# Designing a minibinder for a PepSY domain-containing protein

The target is a PepSY domain-containing protein from Alcaligenaceae.

Target sequence: MRIIKSTMLAMLAASLSIASFTASANEDDWRALQRAKINAAQAVVIATDRIGGYAVELDFDEDDGRGYYEVEVHNGNQKHEVKINANTGKIIKTESDGERRSGGRPEVSLQQAIITAERETQGKAIKADLENRGDRDSYYEVETIRRNTDYEVKIDARSGKVLHIDRDD

Starting binder sequence: MSKEAKKLIEEGKKAANSDPDGYLKAFTKLLLNGTDEDLDAFVETGKKIHKNPVLLQYVAKQREEAKKQ

The predicted pose of the binder on its target:
Amino acid sequence: MRIIKSTMLAMLAASLSIASFTASANEDDWRALQRAKINAAQAVVIATDRIGGYAVELDFDEDDGRGYYEVEVHNGNQKHEVKINANTGKIIKTESDGERRSGGRPEVSLQQAIITAERETQGKAIKADLENRGDRDSYYEVETIRRNTDYEVKIDARSGKVLHIDRDD
Amino acid sequence: MSKEAKKLIEEGKKAANSDPDGYLKAFTKLLLNGTDEDLDAFVETGKKIHKNPVLLQYVAKQREEAKKQ
Repeated sequence: MRIIKSTMLAMLAASLSIASFTASANEDDWRALQRAKINAAQAVVIATDRIGGYAVELDFDEDDGRGYYEVEVHNGNQKHEVKINANTGKIIKTESDGERRSGGRPEVSLQQAIITAERETQGKAIKADLENRGDRDSYYEVETIRRNTDYEVKIDARSGKVLHIDRDD
Repeated sequence: MSKEAKKLIEEGKKAANSDPDGYLKAFTKLLLNGTDEDLDAFVETGKKIHKNPVLLQYVAKQREEAKKQ
């Protein structure tokens, strides 16, 4: 019984520490997203309209309460990083970063996967990635937040079907 | 309504049932550069012709959220 109580206390303390940190980060992101003029899917289309090609990654970050998106776009044999102000939709900078790894454009776009994940969770996307690029089983992994809840949604990149949803209360 | 807004609304009409990315792109350009009247016209046109209610609902929700900024 002592080992069980000690393990429970240690796991509870670790869970509280992790939960407190995650909740604080999600709260900051949620606040910044409430002030944002554009959402994640729109940031992706801004980036691909500027660069061409297709998007493979999106991240949302905040800095002093101001939100921005970072989008990785592949066009030809180049990959580009595009940083976008979430309040204005203006591109802050672009950066070309070496040759892209070949994987081809998936049938379902990153922005379509984001829209699906946001609908399924009634949340806002803060991260999205194309995984297993170039394979028949490639999928998007989209993280959404809704107030104090975090979701991770896997979406088949060929069909657009939701494969799995994880909820982290 | 400006020439650019008319062009974007027409692009949205052409994309509405065949090109979800094109529909979202046209809306996004209009959100950044258009008037409230332009955005309302885009959404109303989509309601009349769009067979995909998910994308229409997403765009309409984003329009309403943008007003609260």

All structures and outcomes here are computed rather than measured, with each effect inferred by comparing predicted interfaces.

## Candidate 1

Relative to the starting design, the first running best, Asp21Asn and Leu24Val are predicted to make a far poorer binder. Both lie in the binder's helix 2. Asp21 hydrogen-bonds to the target's Ser109, Gln111 and Gln112, and the neutral Asn21 loses the Gln112 bond. Leu24 rests against target Ala41, Val45 and Gln111, whereas the shorter valine reaches only Val45. Either loss could matter, and neither substitution is kept.

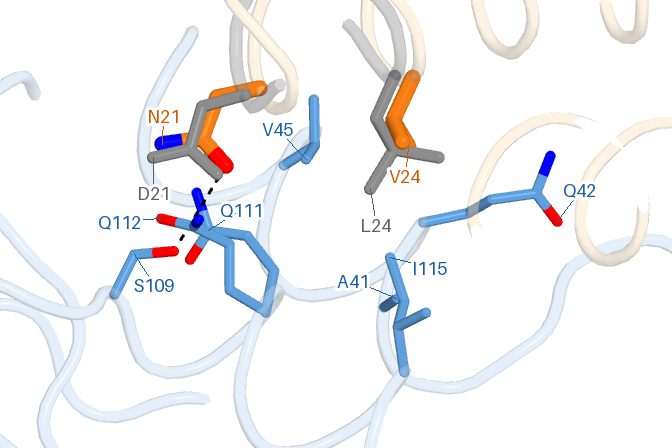
Asp21Asn and Leu24Val near target Ala41, Val45, Ser109, Gln111 and Gln112, with old side chains gray, new ones orange and target residues blue. Here and below, any dashes link polar atoms that lie close in one sampled model; a bond that most other predictions lack is treated as absent in the text.

## Candidate 2

In the Val54Ala, Tyr58Gln and Gln62Phe variant, predicted recognition of the target is far poorer than in the running best. In binder helix 4, Ala54 and Gln58 still touch target Arg119 and Ile115, respectively, but offer less nonpolar surface. Phe62 spreads across target Lys37, Ile38, Asn39 and Gln42, yet cannot make the hydrogen bond to Asn39 that glutamine supplies. The broader contact apparently does not compensate, and all are discarded.

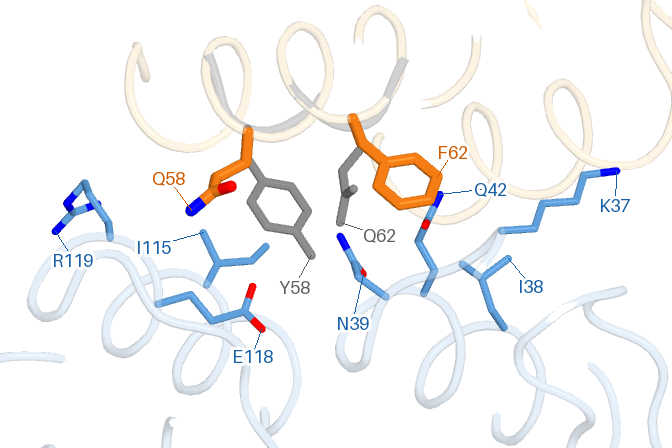
Gln62Phe and Tyr58Gln beside target Lys37, Asn39, Gln42 and Ile115.

## Candidate 3

Leu39Ala, Gly46Val and Ala66Ser are expected to reduce binding sharply. Binder positions 39 and 46, in helix 3, have no lasting contact with the target before or after, and Ser66 only grazes target Lys37. The contacts do not readily explain so large a loss, although disturbed packing within the binder is possible. The running best stands.

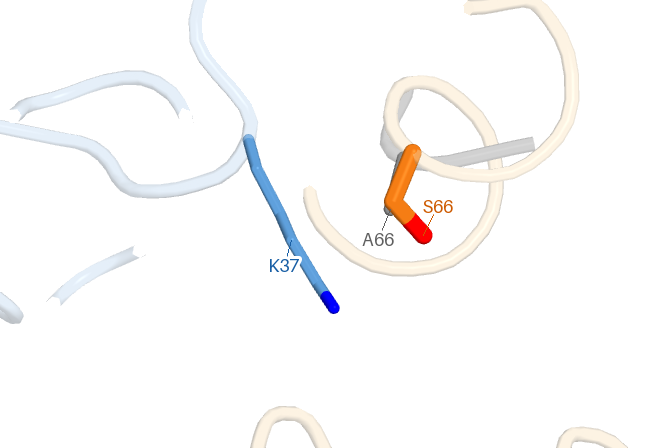
Ala66Ser beside target Lys37.

## Candidate 4

Phe27Arg, Leu32Tyr and Leu55Tyr likely make a far looser binder than the running best, and no reliable bound arrangement emerges. Originally, the binder's Leu32 lies against target Ile46, while its Phe27 and Leu55 just brush target Gln42 and Ile115. Added charge or bulk might upset the helices, but there are no dependable new contacts to interpret. None is retained.

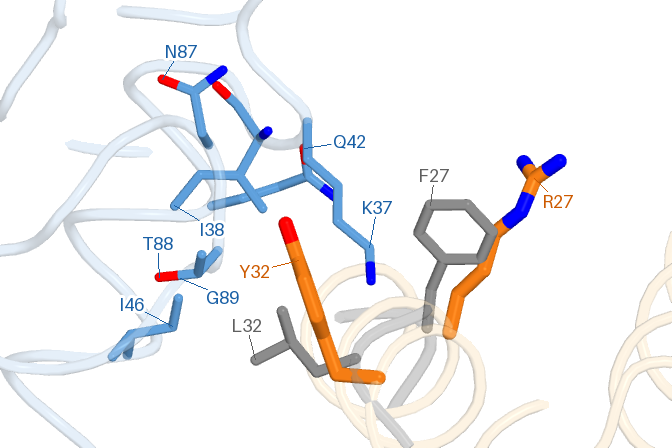
Leu32Tyr and Phe27Arg, overlaid on the earlier design's pose, near target Gln42 and Ile46.

## Candidate 5

Relative to the running best, Lys25Glu, Val54Ala and Gln62Phe make a poorer predicted binder. The binder's Lys25 lies against target Asp49, so glutamate brings like charges together. Ala54 still touches target Arg119, and Phe62 again lacks the hydrogen bond to target Asn39. The setback is milder than in candidate 2, which suggests that Tyr58Gln costs more than Lys25Glu on this background. The set is dropped.

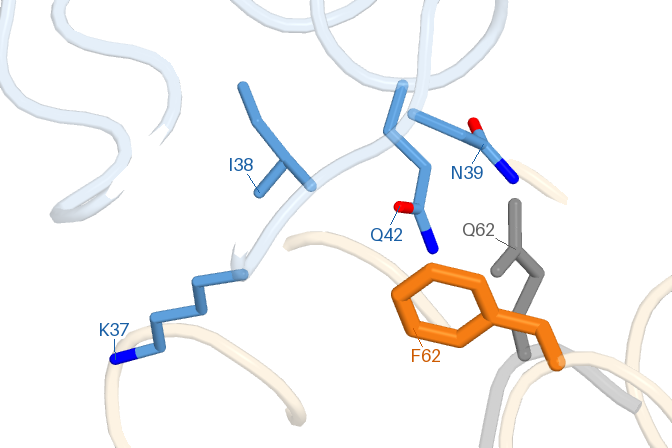
Gln62Phe with target Lys37, Ile38, Asn39 and Gln42.

## Candidate 6

In the Gln62His and Ala66Leu variant, predicted recognition is improved over the running best. His62 gives up the hydrogen bond to target Asn39 but stays against it, and bonds instead to target Gln42 and the backbone of Lys37. Unlike phenylalanine, histidine has ring nitrogens to satisfy these polar groups. Leu66 reaches target Lys37, whose long hydrocarbon stem can suit a nonpolar partner, while alanine falls short. Either may help, and both enter the new running best.

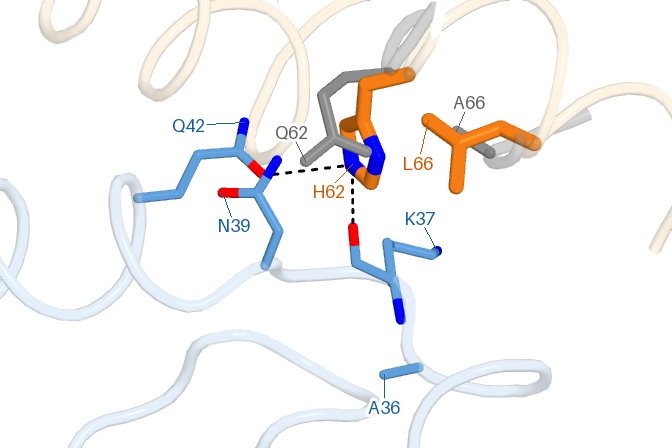
Gln62His and Ala66Leu beside target Lys37, Asn39 and Gln42.

## Candidate 7

Gln57Glu, Tyr58His and Lys68Ala are expected to leave binding about as it is. Glu57 adds a salt bridge to target Arg119, where glutamine has no steady partner. In the running best, Tyr58 hydrogen-bonds to target Asn39 and Glu118 and touches Ala41 and Ile115; the smaller histidine keeps only the Asn39 bond and the Ile115 contact. Binder position 68 stays clear of the target. Gain and loss may cancel, and the set is not adopted.

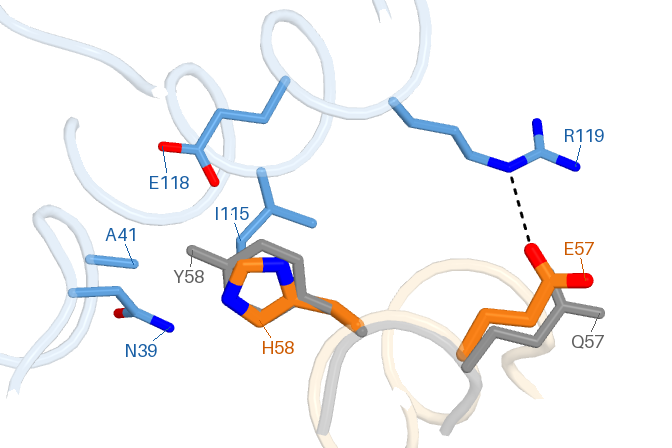
Tyr58His and Gln57Glu with target Asn39, Ile115, Glu118 and Arg119.

## Candidate 8

Phe27Tyr, Gln57Glu and Tyr58His are predicted to make a tighter binder than the running best. Glu57 and His58 behave as in candidate 7, so the difference lies in adding Tyr27 or retaining Lys68. Like phenylalanine, Tyr27 only skims target Gln42, but the nearby binder residue Leu31 gains contact with target Ile38 and a backbone hydrogen bond to Lys37. Helix 2 may therefore settle slightly differently. All three substitutions are carried forward.

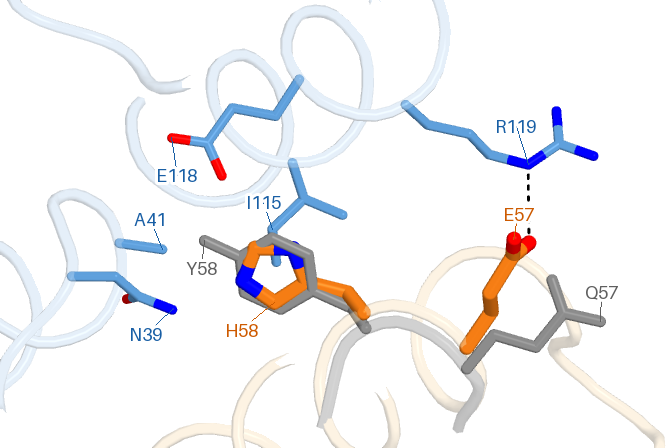
Tyr58His and Gln57Glu among target Asn39, Ala41, Ile115 and Arg119.

## Candidate 9

Relative to the running best, Leu31Ala, Leu55Gln and Leu66Phe give a poorer predicted binder. Alanine gives up the binder's hold on target Lys37 and Ile38 at position 31. Gln55 gains a hydrogen bond to target Gln112, and Phe66 keeps leucine's contact with Lys37, but the binder's His58 and His62 lose interactions with target Asn39. A weaker grip on this target loop is a plausible cause. The leucines stay.

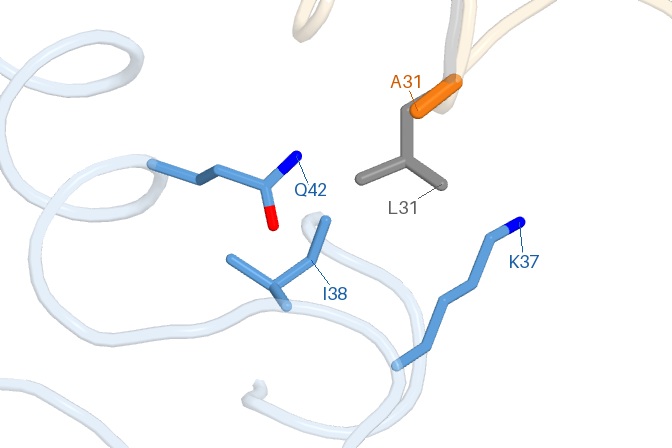
Leu31Ala near target Lys37, Ile38 and Gln42.

## Candidate 10

In the Glu4Leu and Val54Glu variant, predicted recognition roughly equals that of the running best. Binder position 4, in helix 1, does not engage the target. Val54 touches only target Arg119, whereas Glu54 forms a salt bridge with it, hydrogen-bonds to Thr116 and reaches Ile115. Losses elsewhere, including the contact of binder Lys25 with target Val45, may offset these gains. Neither substitution is adopted here.

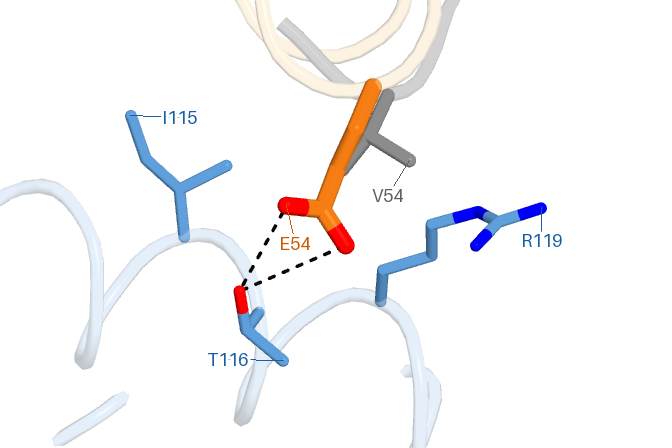
Val54Glu with target Ile115, Thr116 and Arg119.

## Candidate 11

Leu32Gln and Val54Ile are expected to reduce binding. Leu32 sits against target Ile46 and Gly89; glutamine keeps the Ile46 contact and hydrogen-bonds to the Gly89 backbone. Ile54, like valine, touches only target Arg119. Placing a polar amide against the nonpolar Ile46 may cost more than the new bond returns, though the pair is not tested separately. Both are set aside.

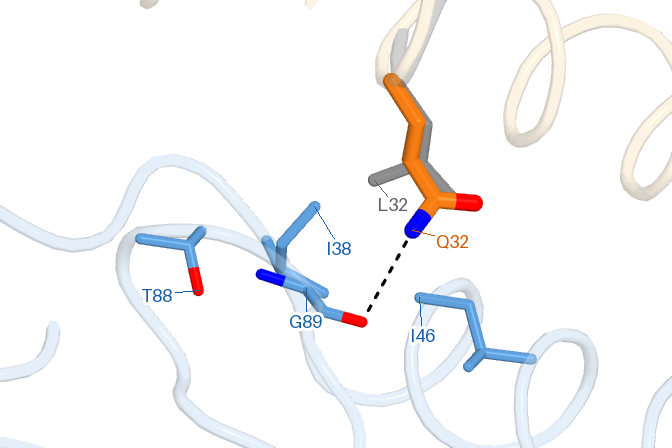
Leu32Gln near target Ile38, Ile46, Thr88 and Gly89.

## Candidate 12

His50Met, Val54Glu and Lys68Ala are predicted to make a tighter binder than the running best. Glu54 again extends valine's Arg119 contact to target Ile115 and Thr116, hydrogen-bonding to the latter, though this time without a salt bridge. Neither binder position 50, in a loop, nor position 68 holds any steady contact with the target. Since Glu54 brings no net gain in candidate 10, its companions may matter in ways the contacts do not show. All three join the running best.

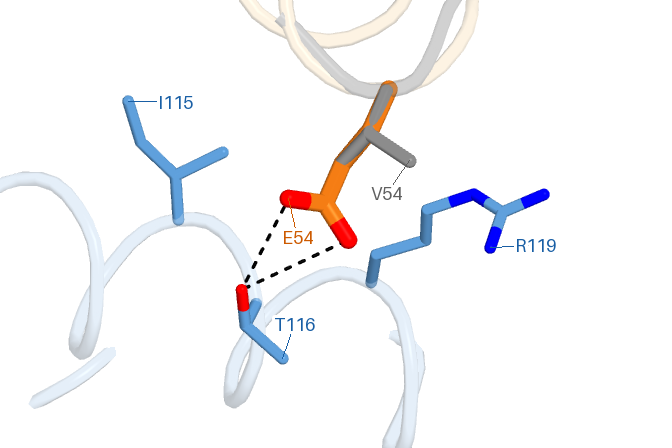
Val54Glu beside target Ile115, Thr116 and Arg119.

## Candidate 13

Relative to the running best, His62Tyr and Gln69Asp make a poorer predicted binder. Tyr62 hydrogen-bonds to the backbone of target Ala36 and Lys37 but abandons histidine's bond to Gln42. At the binder's C-terminus, Gln69 bonds to the backbone of target Gln34, Arg35 and Ala36, while Asp69 scarcely reaches Gln34. Aspartate is shorter and its side chain cannot donate hydrogen bonds, which may explain that loss. Neither is kept.

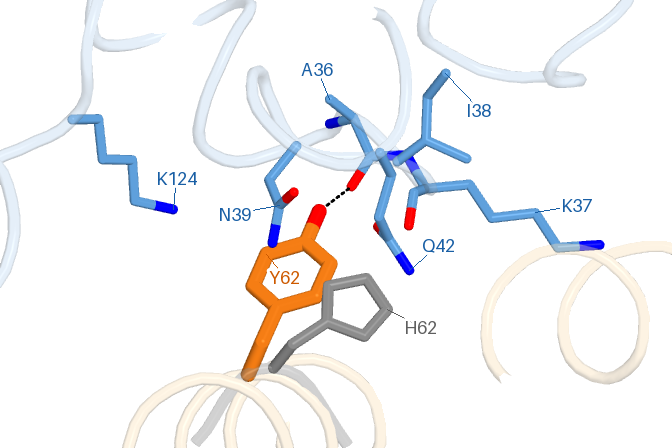
His62Tyr with target Ala36, Lys37, Asn39 and Gln42.

## Candidate 14

In the Leu24Phe, Leu31Asn and Asp38Glu variant, predicted recognition is about equal to that of the running best. Phe24 keeps target Ala41 and Val45 and exchanges Gln111 for Gln42 and Ile115, suggesting room for a larger nonpolar group. Asn31 trades leucine's contacts with target Lys37 and Ile38 for a hydrogen bond to Gln42. Binder position 38 remains out of contact. These exchanges may balance, and the running best is unchanged.

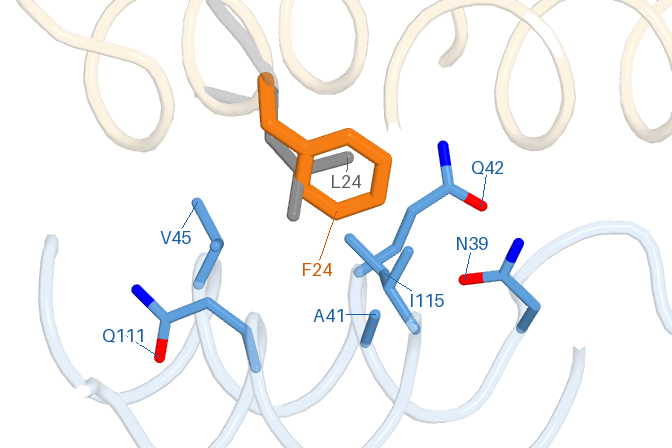
Leu24Phe among target Ala41, Gln42, Val45, Gln111 and Ile115.

## Candidate 15

Thr28Leu and His58Met are expected to reduce binding greatly. The binder shifts on the target: Thr28 sits against target Gln42 and Ile46, but Leu28 occupies the patch of Ala41, Val45 and Gln111 previously held by binder Leu24. Met58 still touches target Ile115 but cannot replace histidine's hydrogen bond to Asn39. Extra bulk at 28, the lost polar anchor at 58, or both may displace the binder. The pair is rejected.

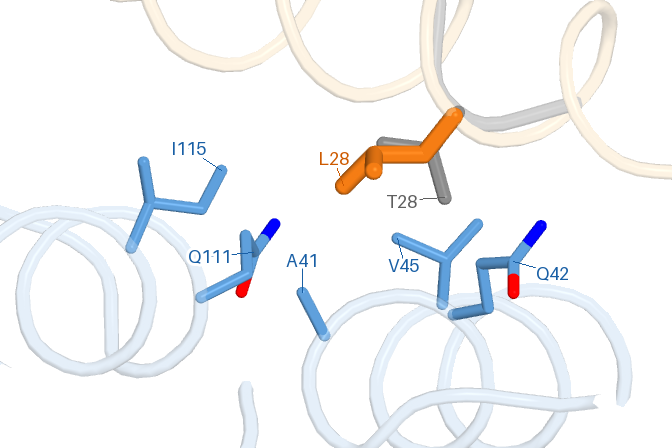
Thr28Leu, with the old binder overlaid on this candidate's pose, near target Ala41, Val45, Gln111 and Ile115.

## Candidate 16

Lys25Arg, Tyr27Gln and Lys61Tyr likely make a far looser binder than the running best. Arg25 still lies against target Val45 and Asp49 but, despite its charge, loses lysine's salt bridge. Gln27 only grazes target Gln42, as tyrosine does, and Tyr61 loses a faint contact with target Gln122. These changes seem modest for so large a drop, so the ring at 27 may support the binder's own fold. None is carried forward.

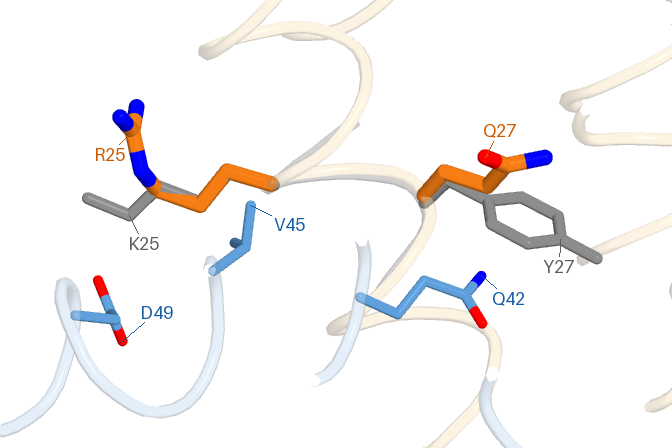
Lys25Arg and Tyr27Gln near target Gln42, Val45 and Asp49.

## Candidate 17

Relative to the running best, Leu24Phe, Lys29Val and Leu55Gln make a far poorer predicted binder. Phe24 makes the same contacts as in candidate 14, which points suspicion toward its companions. Val29 eliminates lysine's salt bridge with target Asp49. Gln55 touches target Ile115 and hydrogen-bonds to Thr116, but the neighboring binder residue Glu54 loses its packing against both. The set is discarded.

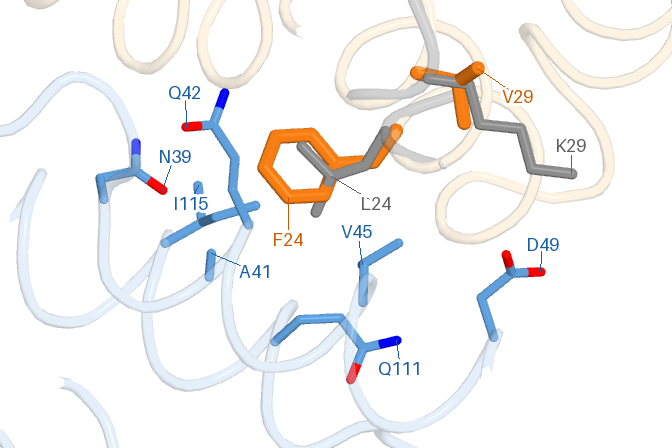
Leu24Phe and Lys29Val with target Ala41, Val45, Asp49 and Ile115.

## The resulting design

The best design overall is candidate 12, which carries Phe27Tyr, His50Met, Val54Glu, Gln57Glu, Tyr58His, Gln62His, Ala66Leu and Lys68Ala. It is predicted to bind far better than the starting design, with a confidently modelled interface.

Final binder sequence: MSKEAKKLIEEGKKAANSDPDGYLKAYTKLLLNGTDEDLDAFVETGKKIMKNPELLEHVAKHREELKAQ

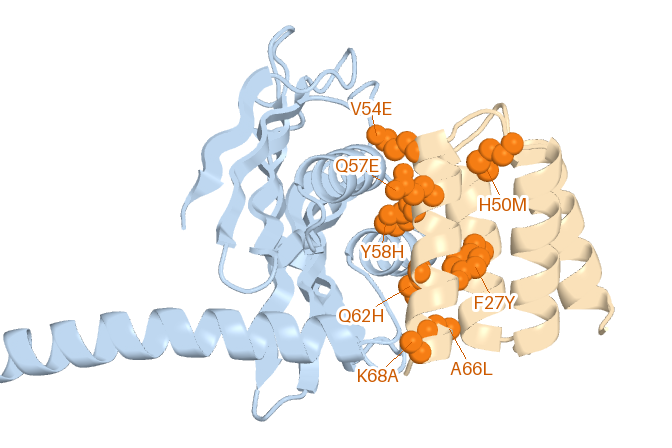
The whole final complex, with the target pale blue, the binder pale orange and side chains that differ from the start as orange spheres.

## What the predictions favor

Binder helices 2 and 4 carry the interface, although every preference is inferred from grouped substitutions. On helix 2, the predictions favor aspartate at 21 for target Ser109 and Gln112, and lysines at 25 and 29 for target Asp49. They favor leucine, or perhaps phenylalanine, at 24 against target Ala41 and Val45, a compact threonine at 28, and leucines at 31 and 32 against target Ile38 and Ile46.

On helix 4, they favor glutamates at 54 and 57 near target Thr116 and Arg119, while the untested Glu65 pairs with target Lys124. Position 58 suits a ring that can hydrogen-bond to target Asn39, either histidine or tyrosine. Histidine at 62, leucine at 66 and the terminal Gln69 together hold the target stretch from Gln34 to Gln42.

The predictions argue against removing or reversing the charges facing target Asp49, shrinking binder position 24, enlarging 28, or placing phenylalanine or tyrosine at 62. They also caution against replacing the aromatic ring at 27 or the leucine at 55 with polar chains, or remodelling helix 3, even though these parts make little or no contact with the target.